# Minibinder design against the glycerol-3-phosphate responsive antiterminator

The target is the glycerol-3-phosphate responsive antiterminator from Bacillota.

Target sequence: MFDDGKFHVIPAVRSLKFFAEALRTEEEWILTSNCAHIGNLQSLSHKCHDANKKIIVNHEIVGGLGVDKTAFEFLKKMYHVDCVMGVHNIRLGMVKNEGMKTIQRITLSDSFALEQAAKSLQISKADAIELRPAYYAAEFLDYFKKIKDCCYIAGGFIDSIDTVDIMYRAGFNGITTSNEKLWNYQIR

Starting binder sequence: MDYEPDDREVAEYLAFLRHLKRRYRRDPSPKHRKRLERIYRRLIRAFRVRGDDKSVADLQKELRKVQ

Folding the sequences together gives this model.
């Protein structure tokens, strides 16, 4: 994932009122954050695919969705989700077994979290990693890439073009952002 | 302009603020001070957008103590 030589500015849609705007960007991936639940996910997925987009779901915040094998089967077979984001390697392993791409989300809160992230990455089979918060993550990107050599994206409070540029120069393959004013920004 | 971070983003930035405060205490360089000030200002803006005047006031007070 994200290994196509492009820098990805991934729309993270928190409200359905911005979903149409996300569909009109040049980015191929759309992250449904807080706006998805079991009642609307089939429609959201269909709209993404009709627009030649791929849908990423954070399974932990889909309203009404469980965390068992059946829930992950629904994500693949009923909802046609392309990629699943989450924090737990075991659950992401079940998702991957259903034939979906996976993004492991890692939040860096302190030095203990850094140690746990390093241990988690040693065993991670995720297709890509999202590191949060973006400013802090940029300081450790090279260290983490030595542990797991894959594509990395940054997230968390990315609210300006300058921050996007910093993430690009740090070596991230992309970002997630809920700030719709950034969705059409092109890296120079 | 009026980007409103969610509760998770705020919590993540507060944790980052605690990290920056510890680093500045150990090494009060101008570089570390400027980064700390930047994060304070971002959090103040976030709480102002939320209408949380108490948090704004508390963070502004802390920011004024940074050298």
């Amino acid at each position: 994932m994200f290994d196509d030589g492009k820098f990805h500015v991934i729309p993270a849609v928190r409200s359905l009122k911005f979903f149409a705007e996300a569909l009109r960007t040049e980015e191929e991936w759309i992250l449904t954050s807080n706006c998805a639940h079991i009642g609307n996910l089939q429609s959201l997925s269909h709209k993404c695919h009709d627009a030649n987009k791929k849908i990423i779901v954070n399974h932990e915040i889909v309203g009404g969705l469980g965390v068992d094998k059946t829930a992950f089967e629904f994500l693949k077979k009923m909802y046609h989700v392309d990629c699943v984001m989450g924090v737990h390697n075991i659950r992401l392993g079940m998702v991957k077994n259903e034939g979906m791409k996976t993004i492991q989300r890692i939040t860096l809160s302190d030095s203990f979290a850094l140690e746990q992230a390093a241990k988690s990455l040693q065993i991670s089979k995720a297709d890509a990693i999202e590191l949060r918060p973006a400013y802090y993550a940029a300081e450790f990107l090279d260290y983490f890439k030595k542990i797991k050599d894959c594509c990395y994206i940054a997230g968390g409070f990315i609210d300006s073009i300058d921050t996007v540029d910093i993430m690009y120069r740090a070596g991230f393959n992309g970002i997630t952002t809920s700030n719709e004013k950034l969705w059409n920004y092109q890296i120079r | 302009m009026d980007y409103e971070p969610d509760d998770r983003e705020v919590a993540e930035y507060l944790a980052f603020l605690r990290h920056l405060k510890r680093r500045y205490r150990r090494d009060p360089s101008p570089k570390h001070r400027k980064r700390l000030e930047r994060i304070y200002r971002r959090l103040i803006r976030a709480f102002r957008v939320r209408g949380d005047d108490k948090s704004v006031a508390d963070l502004q007070k802390e920011l004024r103590k940074v050298q």

All structures and binding effects described here are computed predictions, not measurements.

## Arg42→Gln

Per the predictions, Arg42→Gln in the binder's second helix appears to boost binding greatly. The arginine touches the target's Tyr135, forms a salt bridge with Asp159 and hydrogen-bonds to Thr163. Glutamine instead lies against target Phe157 and Asp159, hydrogen-bonding to the latter. Binder Arg38 gains a salt bridge to target Asp162, so the shorter, neutral side chain may suit this loop while freeing its neighbour to pair up. This variant becomes the working design.

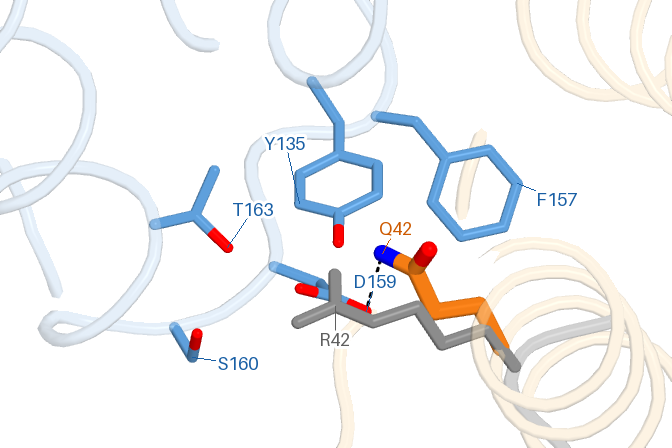
Arg42→Gln near target Tyr135, Phe157, Asp159 and Thr163, with the old side chain gray, the new one orange and target residues blue. Each close-up shows one of several predicted models, with close polar atoms joined by dashes; the text counts only contacts that most of the models share.

## Arg38→His

The next variant carries Arg38→His, also in the second helix, and is predicted to bind less tightly than the working design. Histidine keeps the contact with target Tyr135 but gives up the salt bridge to Asp162 and the hydrogen bond to Thr163. In this background, gains elsewhere apparently do not make up for those bonds. Arg38 stays.

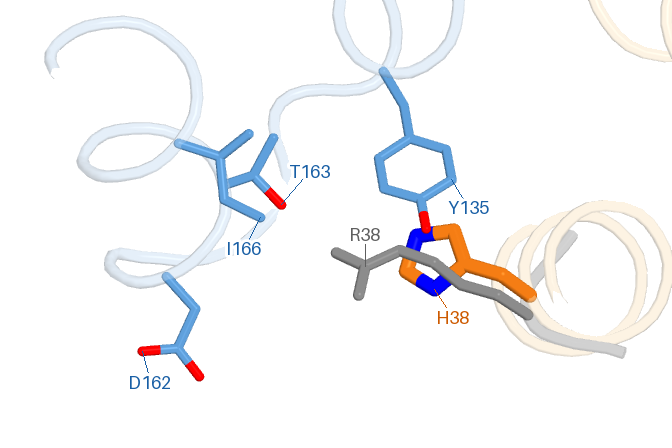
Arg38→His near target Tyr135, Asp162 and Thr163.

## Arg8→Glu + Leu43→Tyr

The predicted outcome of Arg8→Glu + Leu43→Tyr is a large loss of binding. In the first helix, Glu8 replaces a like-charge approach to target Arg105 with a salt bridge, which looks favorable. In the second, Leu43 only grazes target Phe157, and tyrosine finds no lasting contact. Binder Arg38 also loses target Tyr135 and Asp162. The bulkier ring may disturb the helix's seating, but the changes are not separated, and neither is kept.

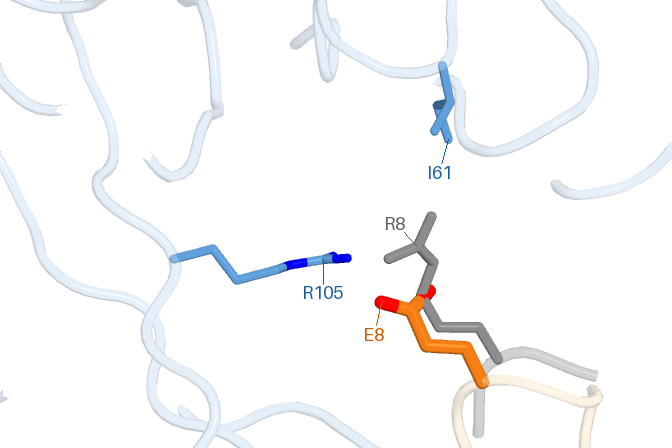
Arg8→Glu near target Ile61 and Arg105.

## Arg35→Ser + Ala46→Phe

In the model, Arg35→Ser + Ala46→Phe appears to compromise binding severely. Both positions lie in the second helix, where Arg35 forms a salt bridge with target Glu139 and Ala46 just brushes target Phe157. The variant cannot be placed reliably, so its contacts are unknown. Serine lacks the charge and phenylalanine may crowd the loop; either could be responsible. Both are dropped.

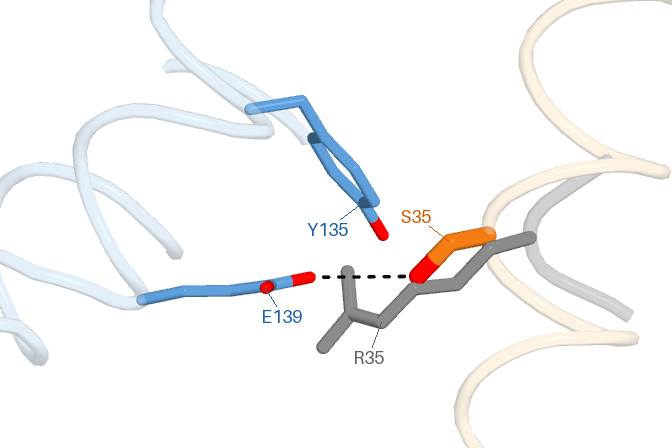
Arg35→Ser near target Tyr135 and Glu139.

## Arg35→Lys

With Arg35→Lys, the binder is predicted to hold the target more tightly than the working design does. Lysine preserves the salt bridge to target Glu139 and adds contact with Tyr135. Its slimmer chain probably fits along the ring while still delivering a positive charge. The change is carried forward.

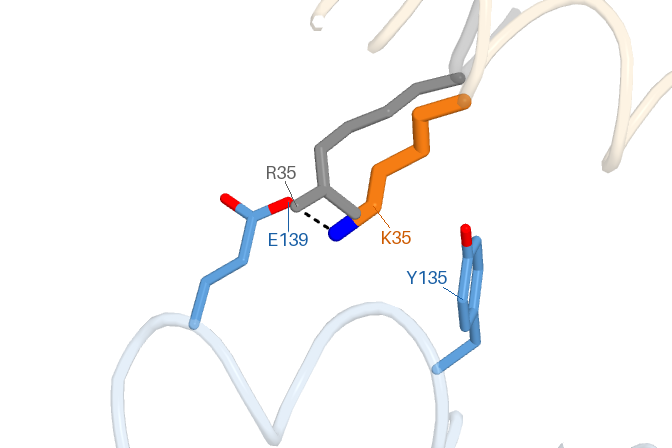
Arg35→Lys near target Tyr135 and Glu139.

## Arg8→Glu + Phe16→Ala + His19→Trp

The outcome of Arg8→Glu + Phe16→Ala + His19→Trp, all in the first helix, is a computed gain in binding. Glu8 removes the like charge beside target Arg105, though it hardly contacts it here. Phe16 touches target Pro133, Tyr135 and Tyr136, whereas alanine keeps only Tyr136. Trp19 also rests on Tyr136, giving up histidine's hydrogen bond to it and its contact with Asp110.

Binder Glu12, Ala15 and Leu20 gain contacts with target Pro133, Ser109 and Tyr136, respectively, suggesting that the helix settles closer. No single change can take the credit, and all three enter the working design.

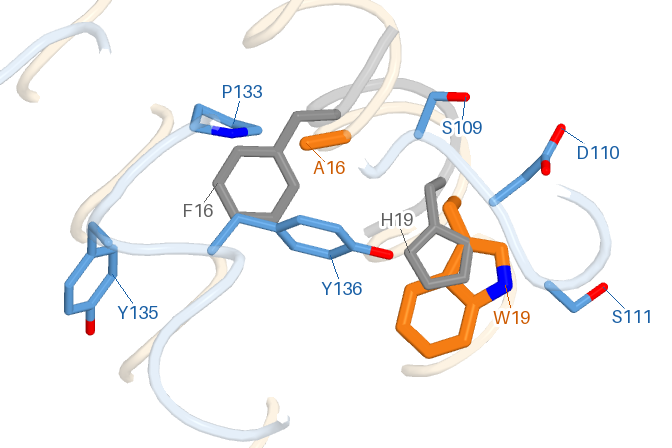
His19→Trp and Phe16→Ala near target Asp110, Pro133, Tyr135 and Tyr136.

## Tyr13→Met + Arg38→His

According to the predictions, Tyr13→Met + Arg38→His appears to boost binding. Met13, in the first helix, keeps tyrosine's contacts with target Pro133 and Phe157, while His38 again retains Tyr135 and loses Asp162 and Thr163. Binder Trp19 now reaches target Leu108 and Ser109. Flexible methionine may allow a better fit, but it is not tested alone, and the background has changed since His38 was first tried. Both changes are kept.

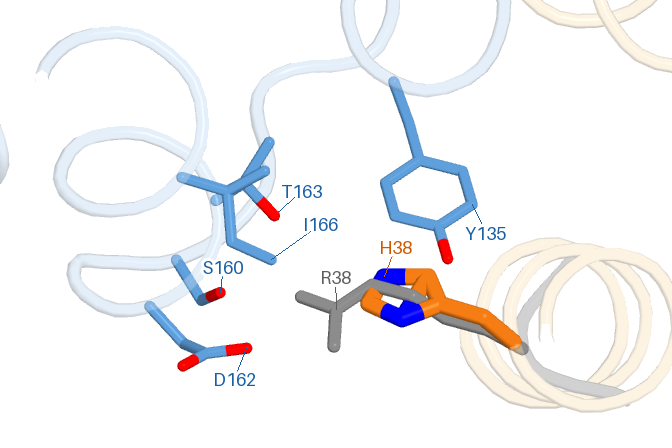
Arg38→His near target Tyr135, Asp162 and Thr163.

## Pro5→Arg + Gln42→Val

The variant with Pro5→Arg + Gln42→Val is modelled as a far looser binder than the working design. Pro5, in the binder's N-terminal loop, lies against target Phe157, and Gln42 hydrogen-bonds to that residue's backbone and to Asp159. No dependable complex emerges. Valine cannot make those side-chain bonds, and arginine would bring positive charge near target Arg14, but their shares are unknown. Neither is kept.

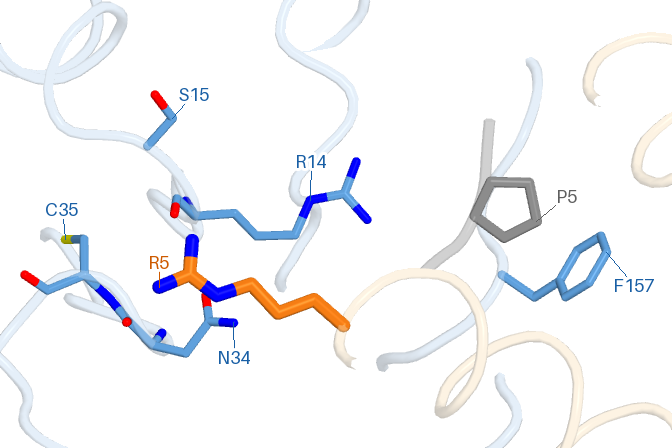
Pro5→Arg near target Arg14 and Phe157, with the variant laid onto the earlier design's pose.

## Tyr3→His + Arg23→Val + Gln42→Asn

The computed outcome of Tyr3→His + Arg23→Val + Gln42→Asn is a steep loss of binding. In the working design, Tyr3 in the N-terminal loop hydrogen-bonds to target Arg14 and touches Asp159 and Asn179. Arg23, in the first helix, bonds to target Tyr136 and Glu139, and Gln42 to Phe157 and Asp159. The variant's placement is too uncertain to read. Each replacement is shorter and may fall short of its partners, and all are discarded.

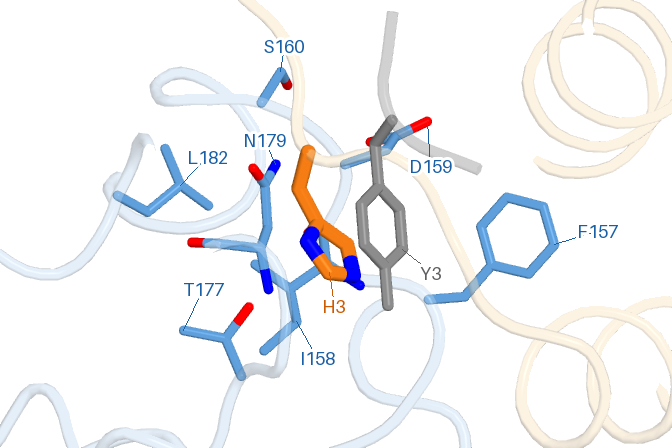
Tyr3→His near target Phe157, Asp159 and Asn179, with the variant laid onto the earlier design's pose.

## Leu43→Ala

In the predictions, Leu43→Ala appears to compromise binding badly. Leucine by now rests against target Phe157, and alanine makes no persistent contact. Binder Met13 also loses target Pro133, and Trp19 loses Leu108 and Ser109. Together with the earlier tyrosine variant, this suggests that a medium-sized aliphatic side chain fits best. Leu43 stays.

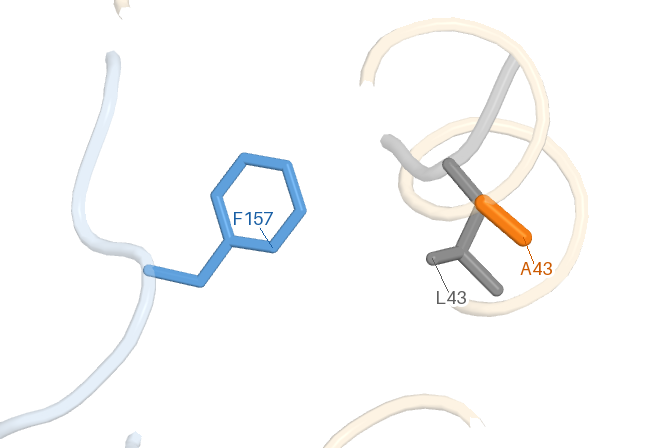
Leu43→Ala near target Phe157.

## Ala15→Gln + Lys35→Tyr

With Ala15→Gln + Lys35→Tyr, the binder is expected to be much weaker than the working design. Ala15, in the first helix, sits against target Ser109, where glutamine may lack room. Tyrosine cannot reproduce Lys35's salt bridge to target Glu139. With no trustworthy pose, these explanations remain tentative, and neither change is adopted.

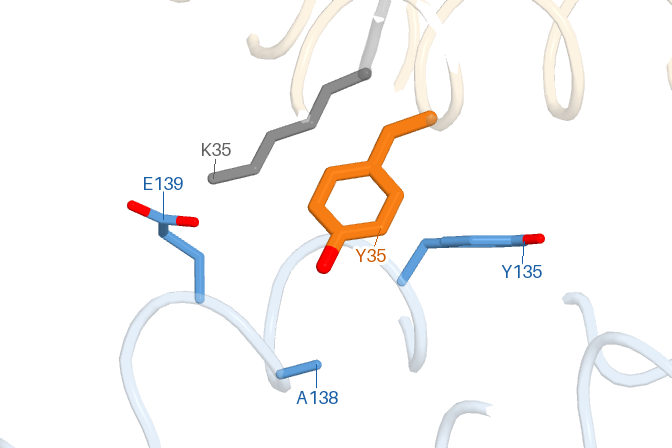
Lys35→Tyr near target Tyr135 and Glu139.

## Tyr3→Lys + Glu12→Asp + His38→Asp

The outcome of Tyr3→Lys + Glu12→Asp + His38→Asp is a large predicted drop in binding. Lys3 loses tyrosine's hold on target Arg14, Asp159 and Asn179, and Asp38 loses Tyr135. Asp12, in the first helix, keeps the salt bridge to target Arg132 but trades Thr107 for Gly156. The binder shifts, pulling its Glu4 from target Arg14 and its Pro5 from Phe157. Losing the two rings may contribute, though no change is isolated. The working design stands.

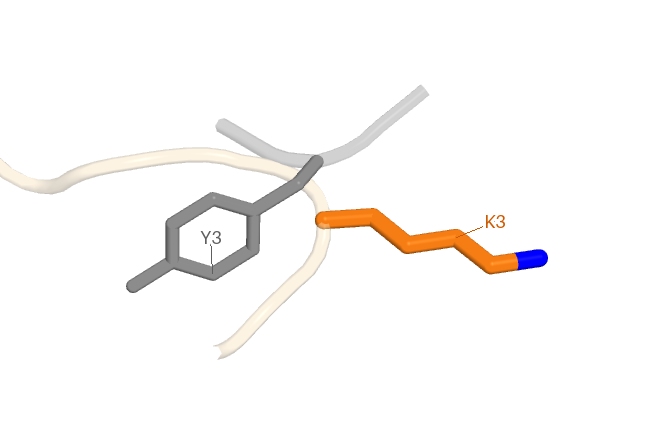
Tyr3→Lys, with the old binder laid onto the new pose and no target residue close enough to be drawn.

## Ala16→Lys

Per the model, Ala16→Lys appears to compromise binding sharply. Alanine sits against target Pro133 and Tyr136, and the lysine variant has no reliable placement. Since phenylalanine was accommodated here earlier, burying a charge in this largely nonpolar patch is a likelier problem than size alone. Ala16 is retained.

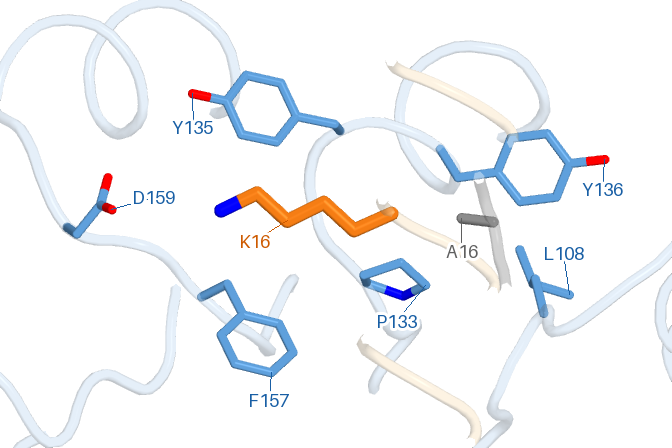
Ala16→Lys near target Pro133, Tyr135 and Tyr136.

## Lys35→Glu

The variant carrying Lys35→Glu is predicted to bind far more loosely than the working design. Glutamate still touches target Tyr135, but the salt bridge to Glu139 becomes a close approach of like charges. Repulsion is the likely cause, consistent with the poor results of the serine and tyrosine variants, which also lack the positive charge. Lys35 stays.

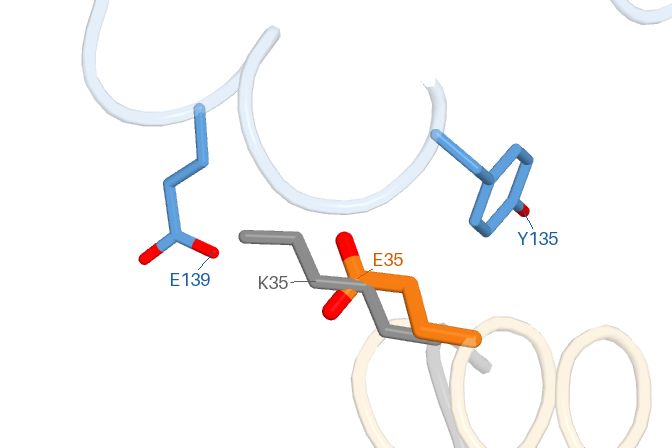
Lys35→Glu near target Tyr135 and Glu139.

## Met13→Gly

The modelled outcome of Met13→Gly is a major loss of binding. Methionine contacts target Pro133 and Phe157, whereas glycine only skims Phe157. Binder Tyr3 also loses target Arg14, and Trp19 loses Leu108. Glycine probably leaves a gap that tyrosine or methionine would fill, and it may destabilize the helix. The change is not kept.

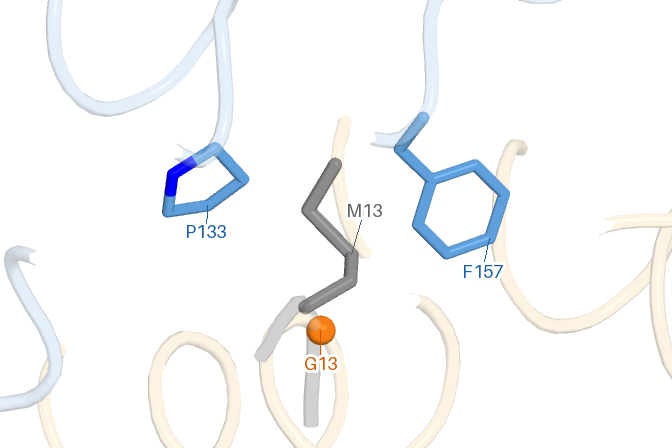
Met13→Gly near target Pro133 and Phe157.

## The final design and what the target favors

The best design carries Arg8→Glu + Tyr13→Met + Phe16→Ala + His19→Trp + Arg35→Lys + Arg38→His + Arg42→Gln. Its interface is confidently modelled, and it is predicted to bind far better than the starting design.

Final binder sequence: MDYEPDDEEVAEMLAALRWLKRRYRRDPSPKHRKKLEHIYRQLIRAFRVRGDDKSVADLQKELRKVQ

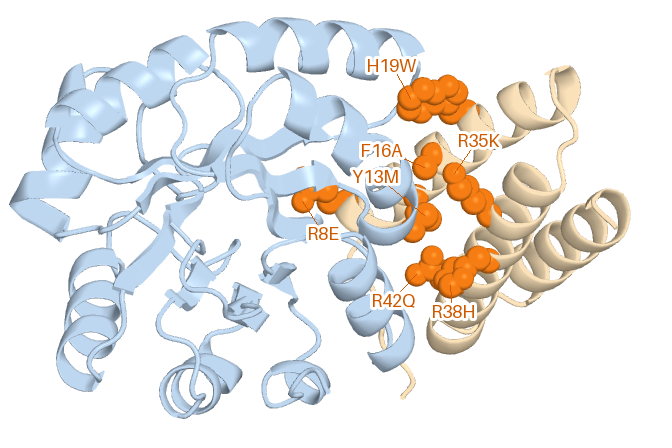
The whole final complex, with the target pale blue, the binder pale orange and side chains that differ from the start as orange spheres.

The predictions favor nonpolar cover over target Pro133, Tyr136 and Phe157. Binder position 13 needs a substantial hydrophobic side chain, and leucine suits position 43. Alanine at 16 works alongside Trp19, which in the final model spreads from target Tyr136 and Phe140 to Leu108 and Leu114.

Around this patch, they favor matched polar partners. Binder position 35 wants a positive charge for target Glu139, preferably lysine, and glutamine at 42 bonds to the Phe157 backbone and Asp159. Binder Tyr3, Asp6 and Glu9 engage target Arg14, Glu12 pairs with Arg132, Arg23 with Glu139 and Arg45 with Asp159, although none of these is tested alone.

The clearest things to avoid in the binder, as predicted, are a negative charge at 35, lysine at 16, and trimming the side chains at 13 or 43. Added bulk at 15, 43 or 46 and shorter replacements at 3 or 42 are also suspect, but that evidence comes only from combined changes.